Researcher: The target is a bacterial DUF3820 family protein: MSHDTFNPCIESFGDPGELLELATARMPFGKYQGSLLIDLPEPYVVWFANNGFPDGKLGMMLQTVHTIKVNGLEYLFEPLRKWKG

The starting binder is a nanobody, numbered sequentially rather than by an antibody scheme: QVQLQESGGGLVQAGGSLRLSCTTSGRTSGILAMSWFRQAPGEEREFVGAILVYLGTAYYADSVKGRFTISRDNAKNTFYLQMNSLKTEDTAVYYCAAHRLLRTRRGPEALSYWGQGTQVTVSS

This is the structural model for those sequences.
């Protein structure tokens, strides 16, 4: 059994472009096609968590949305919605 | 690891003003937002307001909107809660919090750090 050395140098959401991209991305398919990812109902996002997220950038963003919702951090995105109006 | 220390609490008369400070230290990279919460005896912790660090955008609970303002020092190690037109209902312990969203090898993680709190008492 190998142990992965945990690297404390972790990439973070550090620039405004990443936040804006996450806050403005839309679901490209399914029941909620066209909805903002951050606006997807939590049960729908939890379904992806239980059954697998899509590959690629959409999947990374949905994982992040899941993390935001389950940690009660959705309120952080309200100012971005007002900015984009 | 992020350490938070609140200060500036105290006793103030209704209608008065008070400024709370939250000083951050330690590993501050990746902090997405700073927020203020409050808790009165026998009540649940209540959201007061937050600021998105990189955008400078603040958001407030309806109960304090127009009376409270969040700002930060140019050095970015301290953020403030300016409380004006204080009411007795504002009496509570005020906590600051920092929120990080990180990309890790296991995927995205959210980490929240809390201060010890500072008492604000508004007398009539």

How does it sit on the target?

Modeller: The structures and all effects on binding are computed predictions, presumably reasonable but not measured. The binder's CDR3 runs along a short target strand, with Leu101 and Arg103 forming backbone hydrogen bonds to target Phe13 and Glu11. Binder Ala33, Phe47, Leu52, Tyr59 and His99 cover a largely hydrophobic helical patch that includes target Tyr75, Leu76, Pro79 and Leu80.

Researcher: Does alanine in place of Thr57 cost us anything in binding?

Modeller: No cost; predicted binding holds. This CDR2 residue rests on target Pro79 either way, so threonine's hydroxyl and extra bulk seem dispensable. The starting design remains the current lead.

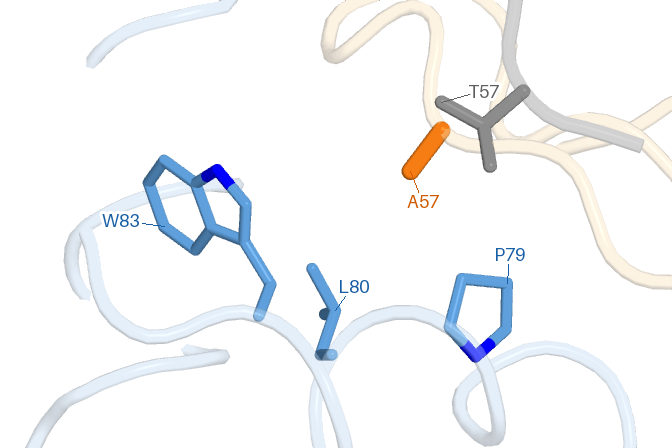
Alanine in place of Thr57 near target Pro79, Leu80 and Trp83, with the old side chain gray, the new one orange and target residues blue. In every panel, a dashed line is a polar contact in that particular model; the text follows the consensus of the predictions, so the two can differ.

Researcher: Is the mutant with phenylalanine in place of Ala33 an upgrade or a downgrade?

Modeller: A predicted downgrade, so we drop it. Ala33 in CDR1 sits against target Leu76. An aromatic ring may be too large for that spot, though the mutant has no reliable pose to confirm crowding.

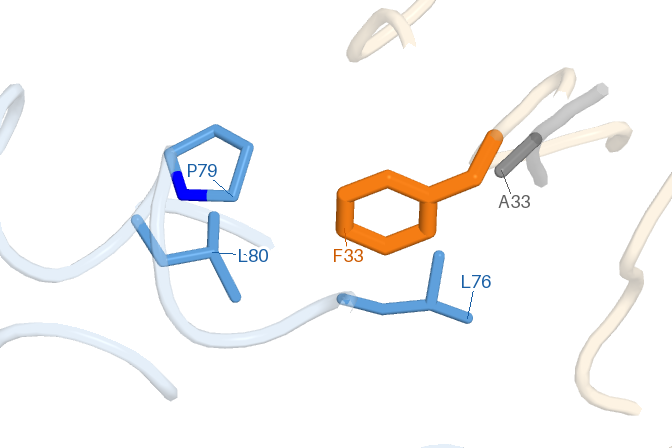
Phenylalanine in place of Ala33, with target Leu76, Pro79 and Leu80.

Researcher: I only have budget for mutants that improve binding. Does asparagine in place of Leu32 qualify?

Modeller: It doesn't; predicted binding goes down. Leu32 in CDR1 makes a hydrophobic contact with target Leu19, which a polar amide would presumably serve poorly. The mutant's placement is too uncertain to describe new contacts.

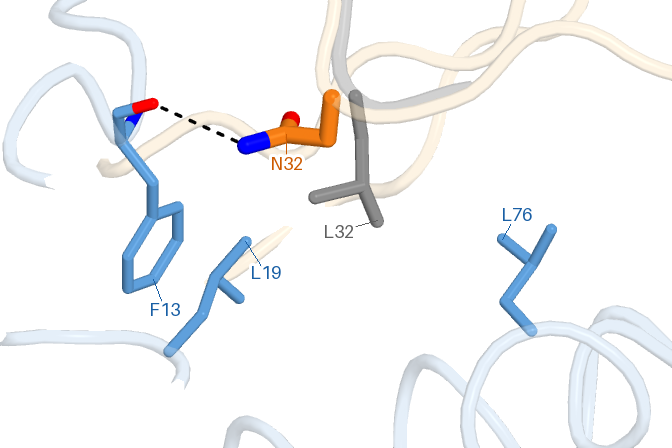
Asparagine in place of Leu32, with target Phe13, Leu19 and Leu76.

Researcher: What happens when the binder carries asparagine in place of Ser35?

Modeller: Binding is expected to stay level. Ser35 in CDR1 only grazes target Tyr75, whereas the longer asparagine hydrogen-bonds to it, and binder Tyr54 gains contact with target Leu80. The new bond may merely repay the cost of taking polar groups out of water. We keep serine.

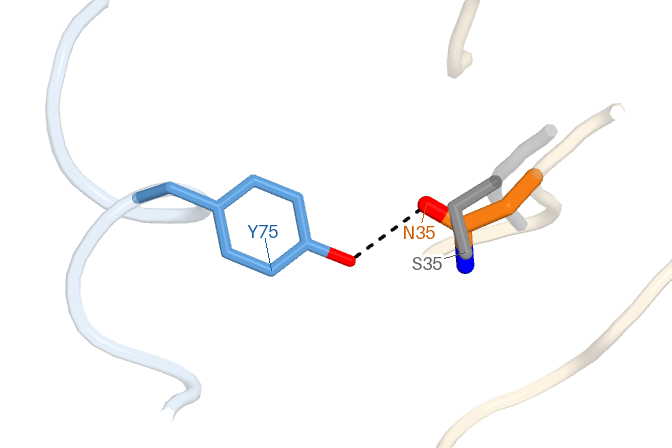
Asparagine in place of Ser35, with target Tyr75.

Researcher: Explain briefly how leucine in place of Arg106, with valine in place of Pro108, changes binding.

Modeller: The pair leaves predicted binding as is. In CDR3, position 106 has no consistent partner either way. Pro108 lies on target Gln63 and Thr64, while valine meets Thr64 and Thr67, with a backbone hydrogen bond to the latter. Binder Arg103 trades packing on target Glu11 for Met60. Neither swap is adopted here.

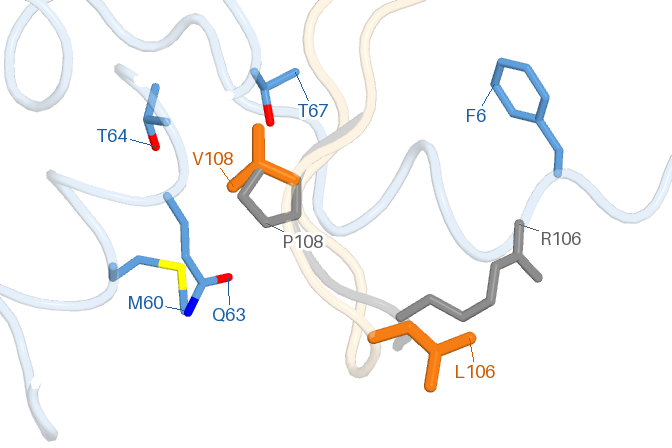
Valine in place of Pro108 and leucine in place of Arg106, with target Met60, Gln63, Thr64 and Thr67.

Researcher: Does phenylalanine in place of Ala33, plus tyrosine in place of Leu102, cost us anything?

Modeller: Yes, predicted binding drops. The original residues touch target Leu76 and, from CDR3, target Ile10 and Ser12; the mutant cannot be placed with confidence. Phenylalanine already fares worse alone, so this says little about tyrosine.

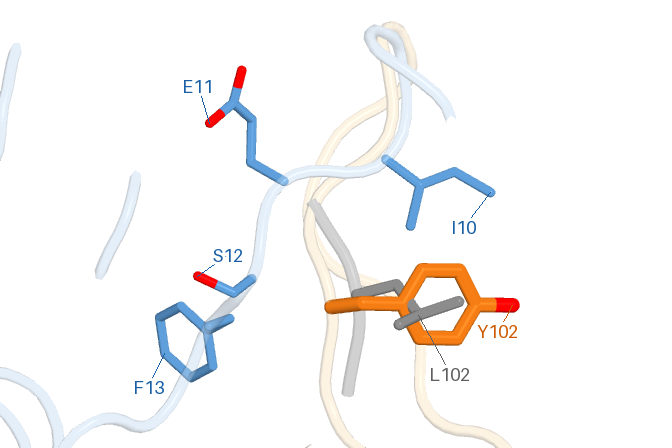
Tyrosine in place of Leu102, with target Ile10, Glu11, Ser12 and Phe13.

Researcher: Take phenylalanine in place of Leu101, glutamate in place of Thr104 and valine in place of Arg105. Upgrade or downgrade?

Modeller: A downgrade in the prediction, with no trustworthy pose. In the current lead, Leu101 nestles against target Phe13 and Ile68, Thr104 touches target Ile10, and Arg105 has no stable partner. Extra bulk or a charge beside hydrophobic residues could disturb the strand pairing, but the swaps can't be separated.

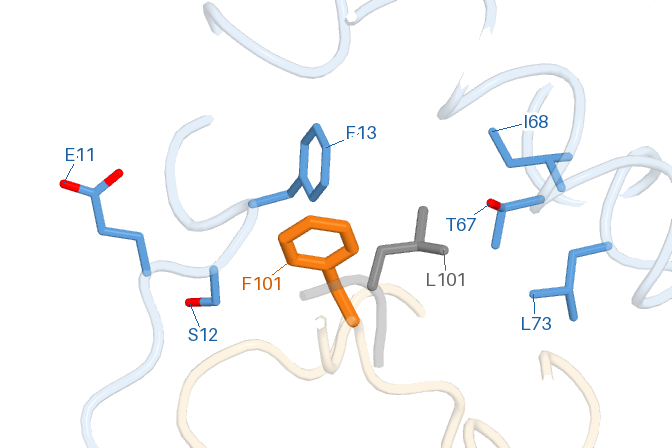
Phenylalanine in place of Leu101, laid onto the earlier design's pose, with target Phe13, Thr67, Ile68 and Leu73.

Researcher: Does tyrosine in place of Ala110 qualify for my budget?

Modeller: It doesn't; computed binding is flat. Tyrosine keeps this CDR3 position's contact with target Asn71 and reaches target Leu73, but binder His99 loses its own contact with Leu73. That looks like an even exchange, and the starting design is still the current lead.

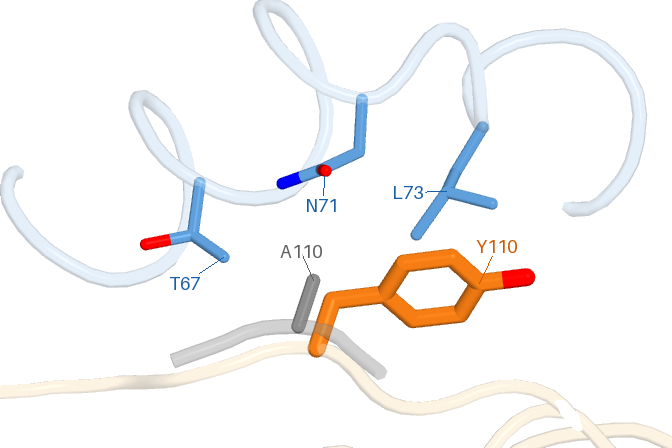
Tyrosine in place of Ala110, with target Thr67, Asn71 and Leu73.

Researcher: What happens with methionine in place of Ala58?

Modeller: Binding is predicted to improve, and this becomes the current lead. Neither residue at this CDR2 position makes lasting contact with the target, so the effect seems indirect. Binder Ser35 gains a hydrogen bond to target Tyr75, and binder Tyr54 bonds to the backbone of target Leu76 and leans on Phe77. Binder Thr57 and Leu102 let go of target Pro79 and Ile10, respectively. Methionine may change how the loop settles.

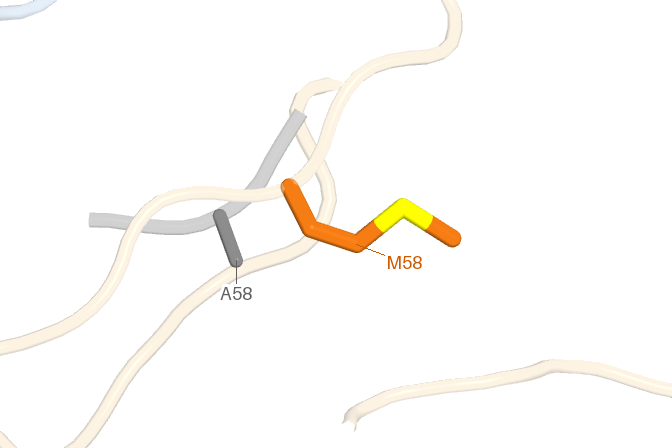
Methionine in place of Ala58, with no target residue close enough to draw.

Researcher: How does tyrosine in place of Ala33, with isoleucine in place of Glu109, change binding?

Modeller: It erodes predicted binding. Ala33 sits on target Leu76, while Glu109 in CDR3 only brushes target Thr67; the mutant's pose is unresolved. The resemblance to phenylalanine at 33 suggests crowding again, although tyrosine isn't tested alone. We leave this pair behind.

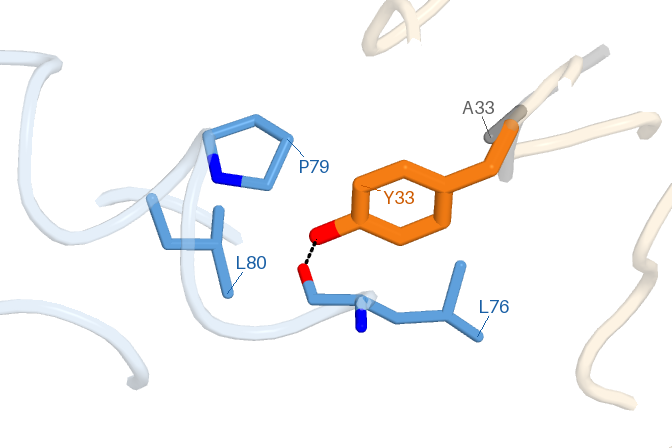
Tyrosine in place of Ala33, with target Leu76, Pro79 and Leu80.

Researcher: Does lysine in place of Tyr54 cost us anything?

Modeller: No cost; modelled binding holds. Tyr54 in CDR2 lies against target Leu19, Phe77 and Leu80 and bonds to the Leu76 backbone, whereas lysine just skims target Gly14 and Pro16. Neighbours may compensate: binder Leu32 and Leu55 pick up target Leu19 and Pro16, and binder Leu52 moves from target Leu76 and Pro79 to Leu80. The current lead is unchanged.

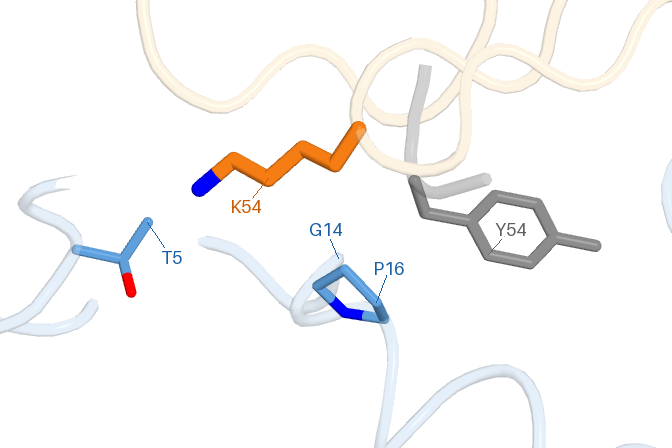
Lysine in place of Tyr54, the old binder laid onto the new pose, with target Thr5, Gly14 and Pro16.

Researcher: Is valine in place of Pro108, with isoleucine in place of Glu109, an upgrade or a downgrade?

Modeller: A predicted upgrade, and both join the current lead. Valine keeps proline's contacts with target Thr64 and Thr67, including the backbone hydrogen bond. It also reaches target Phe13 and replaces packing on Gln63 with a backbone hydrogen bond. Position 109 still hardly meets target Thr67. The visible changes are at 108, but valine brings no gain in its earlier pairing, so credit stays with both swaps.

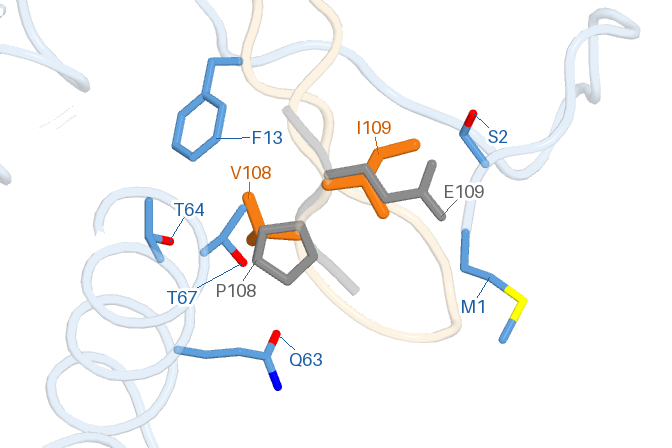
Valine in place of Pro108 and isoleucine in place of Glu109, with target Phe13, Gln63, Thr64 and Thr67.

Researcher: Does alanine in place of Thr57, plus threonine in place of Met58, earn a place in my budget?

Modeller: It doesn't; expected binding goes down. Alanine gains contact with target Pro79, which threonine grazes, and some packing appears elsewhere. However, both hydrogen bonds that arrive with Met58 disappear, and binder Tyr54 leaves target Leu19. Since the alanine swap is neutral in the starting design, losing methionine is the likelier cause.

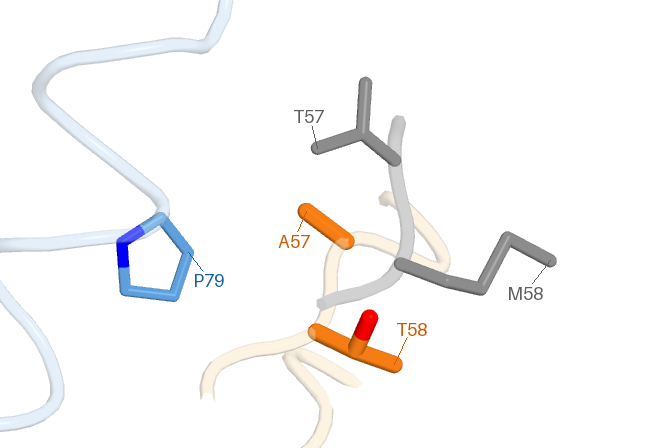
Alanine in place of Thr57 and threonine in place of Met58, with target Pro79.

Researcher: What happens with aspartate in place of Leu32?

Modeller: Binding is predicted to deteriorate, so leucine stays. It now touches target Leu19, Leu76 and Phe77, and aspartate retains only Phe77. As neighbours rearrange, binder Ser35 and Phe37 also lose their hold on target Tyr75. As with asparagine, a polar side chain seems ill suited to this greasy surface.

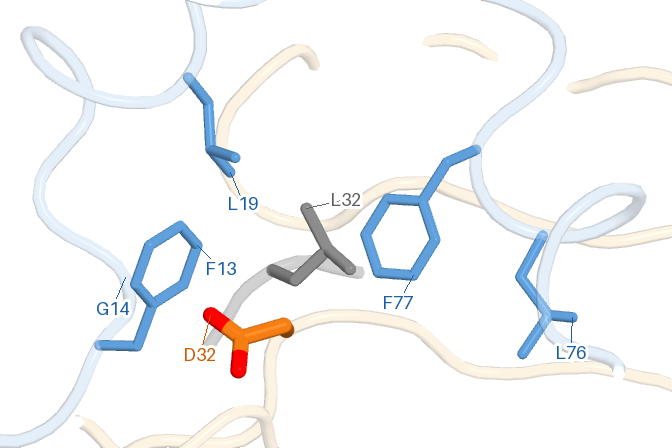
Aspartate in place of Leu32, with target Leu19, Leu76 and Phe77.

Researcher: Explain how lysine in place of Tyr54, alanine in place of Thr57 and isoleucine in place of Leu101 change binding.

Modeller: They boost predicted binding, and all three enter the current lead. Lysine gives up tyrosine's hydrophobic contacts and hydrogen bond for a salt bridge to target Asp15 and contact with Pro16. Alanine meets target Pro79. Isoleucine keeps the backbone bond and packing with target Phe13 but leaves Ile68. Among other shifts, binder Leu55 moves from target Leu80 to Leu19, and binder Ser35 and Val108 lose their bonds to target Tyr75 and Gln63.

The salt bridge may help, but the swaps at 54 and 57 are each neutral alone in earlier designs and isoleucine is never tested alone, so no single swap gets the credit.

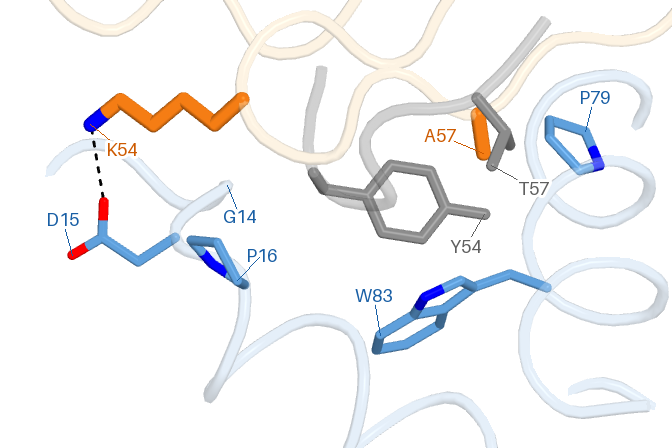
Lysine in place of Tyr54 and alanine in place of Thr57, the old binder laid onto the new pose, with target Asp15, Pro16 and Pro79.

Researcher: Does valine in place of Leu32, with arginine in place of Gly107, cost us anything?

Modeller: Yes, predicted binding falls, so neither is kept. Leu32 now rests on target Phe13, while the shorter valine meets Gly14 instead. Position 107 in CDR3 only grazes target Gln63 either way. Lost hydrophobic reach or lost glycine flexibility may outweigh the contacts that binder Tyr59 and Val108 gain.

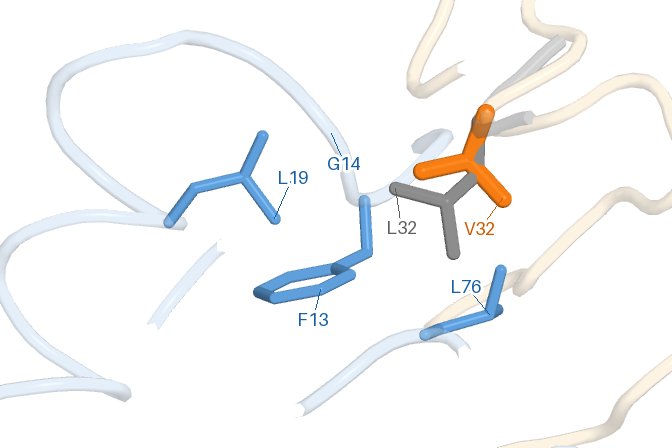
Valine in place of Leu32, with target Phe13, Gly14, Leu19 and Leu76.

Researcher: Consider tryptophan in place of Leu52, glutamine in place of Arg103 and tryptophan in place of Arg105. Upgrade or downgrade?

Modeller: A large predicted downgrade. Trp52 in CDR2 adds contacts with target Leu19 and Leu76. In CDR3, Gln103 keeps the backbone bond to target Glu11 and bonds to Thr64, but forfeits the salt bridge to Glu18. Trp105 still touches target Cys9 but loses the backbone bond Arg105 now makes there. Those polar losses may matter more than the added packing, though none is isolated.

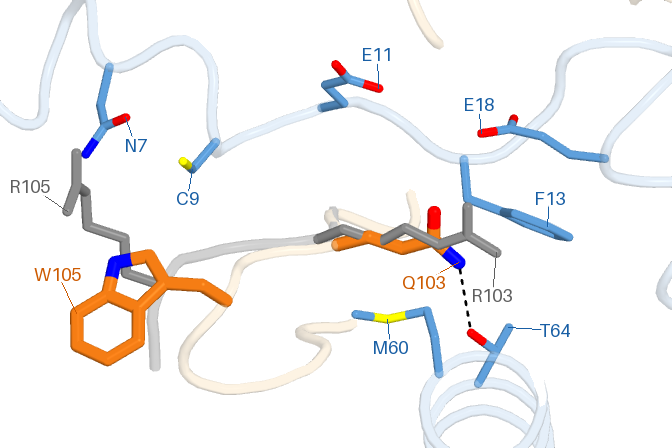
Glutamine in place of Arg103 and tryptophan in place of Arg105, with target Cys9, Glu11, Glu18 and Thr64.

Researcher: Does threonine in place of Arg100, with valine in place of Leu102, qualify for the budget?

Modeller: It doesn't; modelled binding goes down. In CDR3, position 100 only brushes target Ser12 before and after, while position 102 shifts from target Ser12 to Ile10. These small contact changes don't explain the decline.

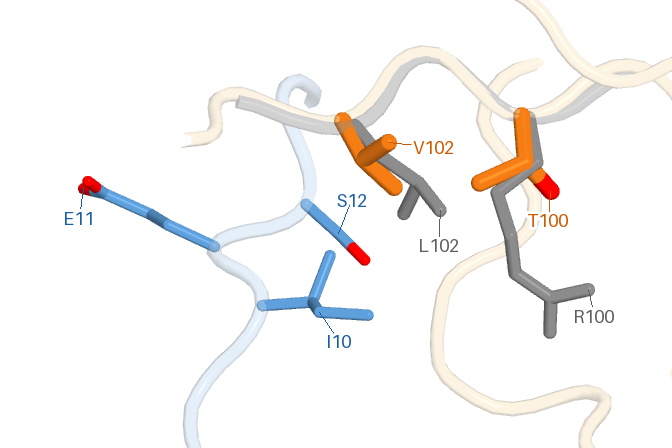
Valine in place of Leu102 and threonine in place of Arg100, with target Ile10, Glu11 and Ser12.

Researcher: What happens with leucine in place of Ala33, tryptophan in place of Ala57 and arginine in place of Tyr59?

Modeller: Binding is expected to deteriorate. Leu33 adds target Leu73 and Tyr75 to its contacts, and Trp57 adds target Trp83. Arg59 forms a salt bridge with target Glu78 but loses tyrosine's contacts with Pro79 and Lys82. Binder Leu52 also leaves target Pro79 and Leu80 for Leu19, so the larger side chains may together displace CDR2. The current lead stands.

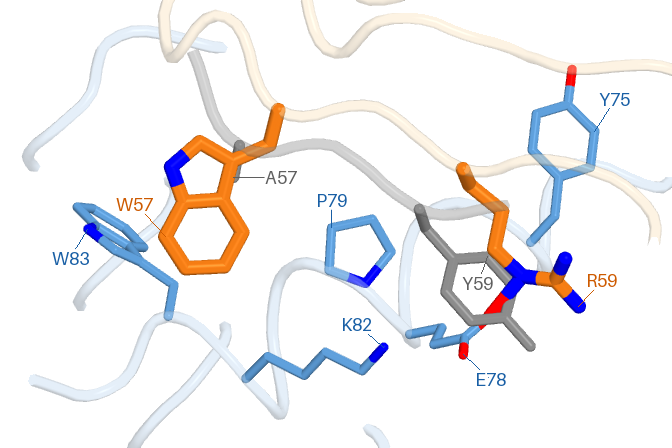
Arginine in place of Tyr59 and tryptophan in place of Ala57, with target Glu78, Pro79, Lys82 and Trp83.

Researcher: Which design comes out best overall?

Modeller: The one carrying Lys54, Ala57, Met58, Ile101, Val108 and Ile109. Its predicted binding is far better than the starting design's, with moderate confidence in the interface. Its sequence is: QVQLQESGGGLVQAGGSLRLSCTTSGRTSGILAMSWFRQAPGEEREFVGAILVKLGAMYYADSVKGRFTISRDNAKNTFYLQMNSLKTEDTAVYYCAAHRILRTRRGVIALSYWGQGTQVTVSS

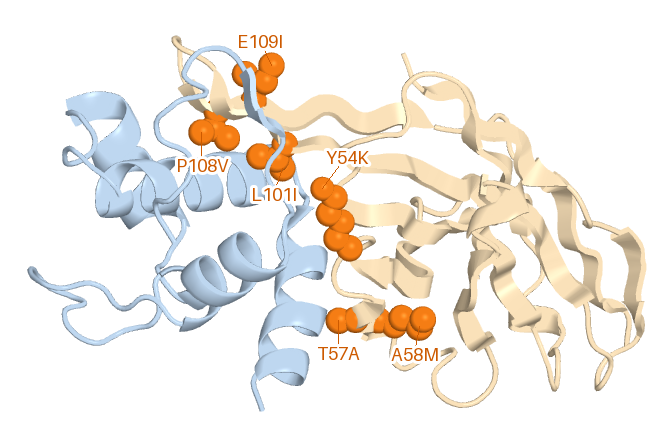
The whole final complex, with the target pale blue, the binder pale orange and side chains that differ from the start as orange spheres.

Researcher: So what does this target want from a binder?

Modeller: The predictions favor a CDR3 that pairs with the target's strand, through backbone bonds from binder positions 101, 103 and 105 to target Phe13, Glu11 and Cys9. That goes with an aliphatic residue at 101, leucine at 102 and an arginine at 103 that reaches target Glu18. They also favor leucine at binder position 32, a small alanine at 33 against target Leu76, and binder Leu52 and Tyr59 over target Pro79, while binder Phe37, Phe47 and His99 surround target Tyr75.

In the binder, Met58 appears to help indirectly. Val108 with Ile109 is supported only as a pair, and Lys54, facing target Asp15, only together with Ala57 and Ile101.

The predictions argue against polar residues at 32, bulk at 33 and combinations that sacrifice CDR3's salt bridge and backbone pairing. Larger side chains often add contacts here without improving predicted binding, so weigh each against what its neighbours lose.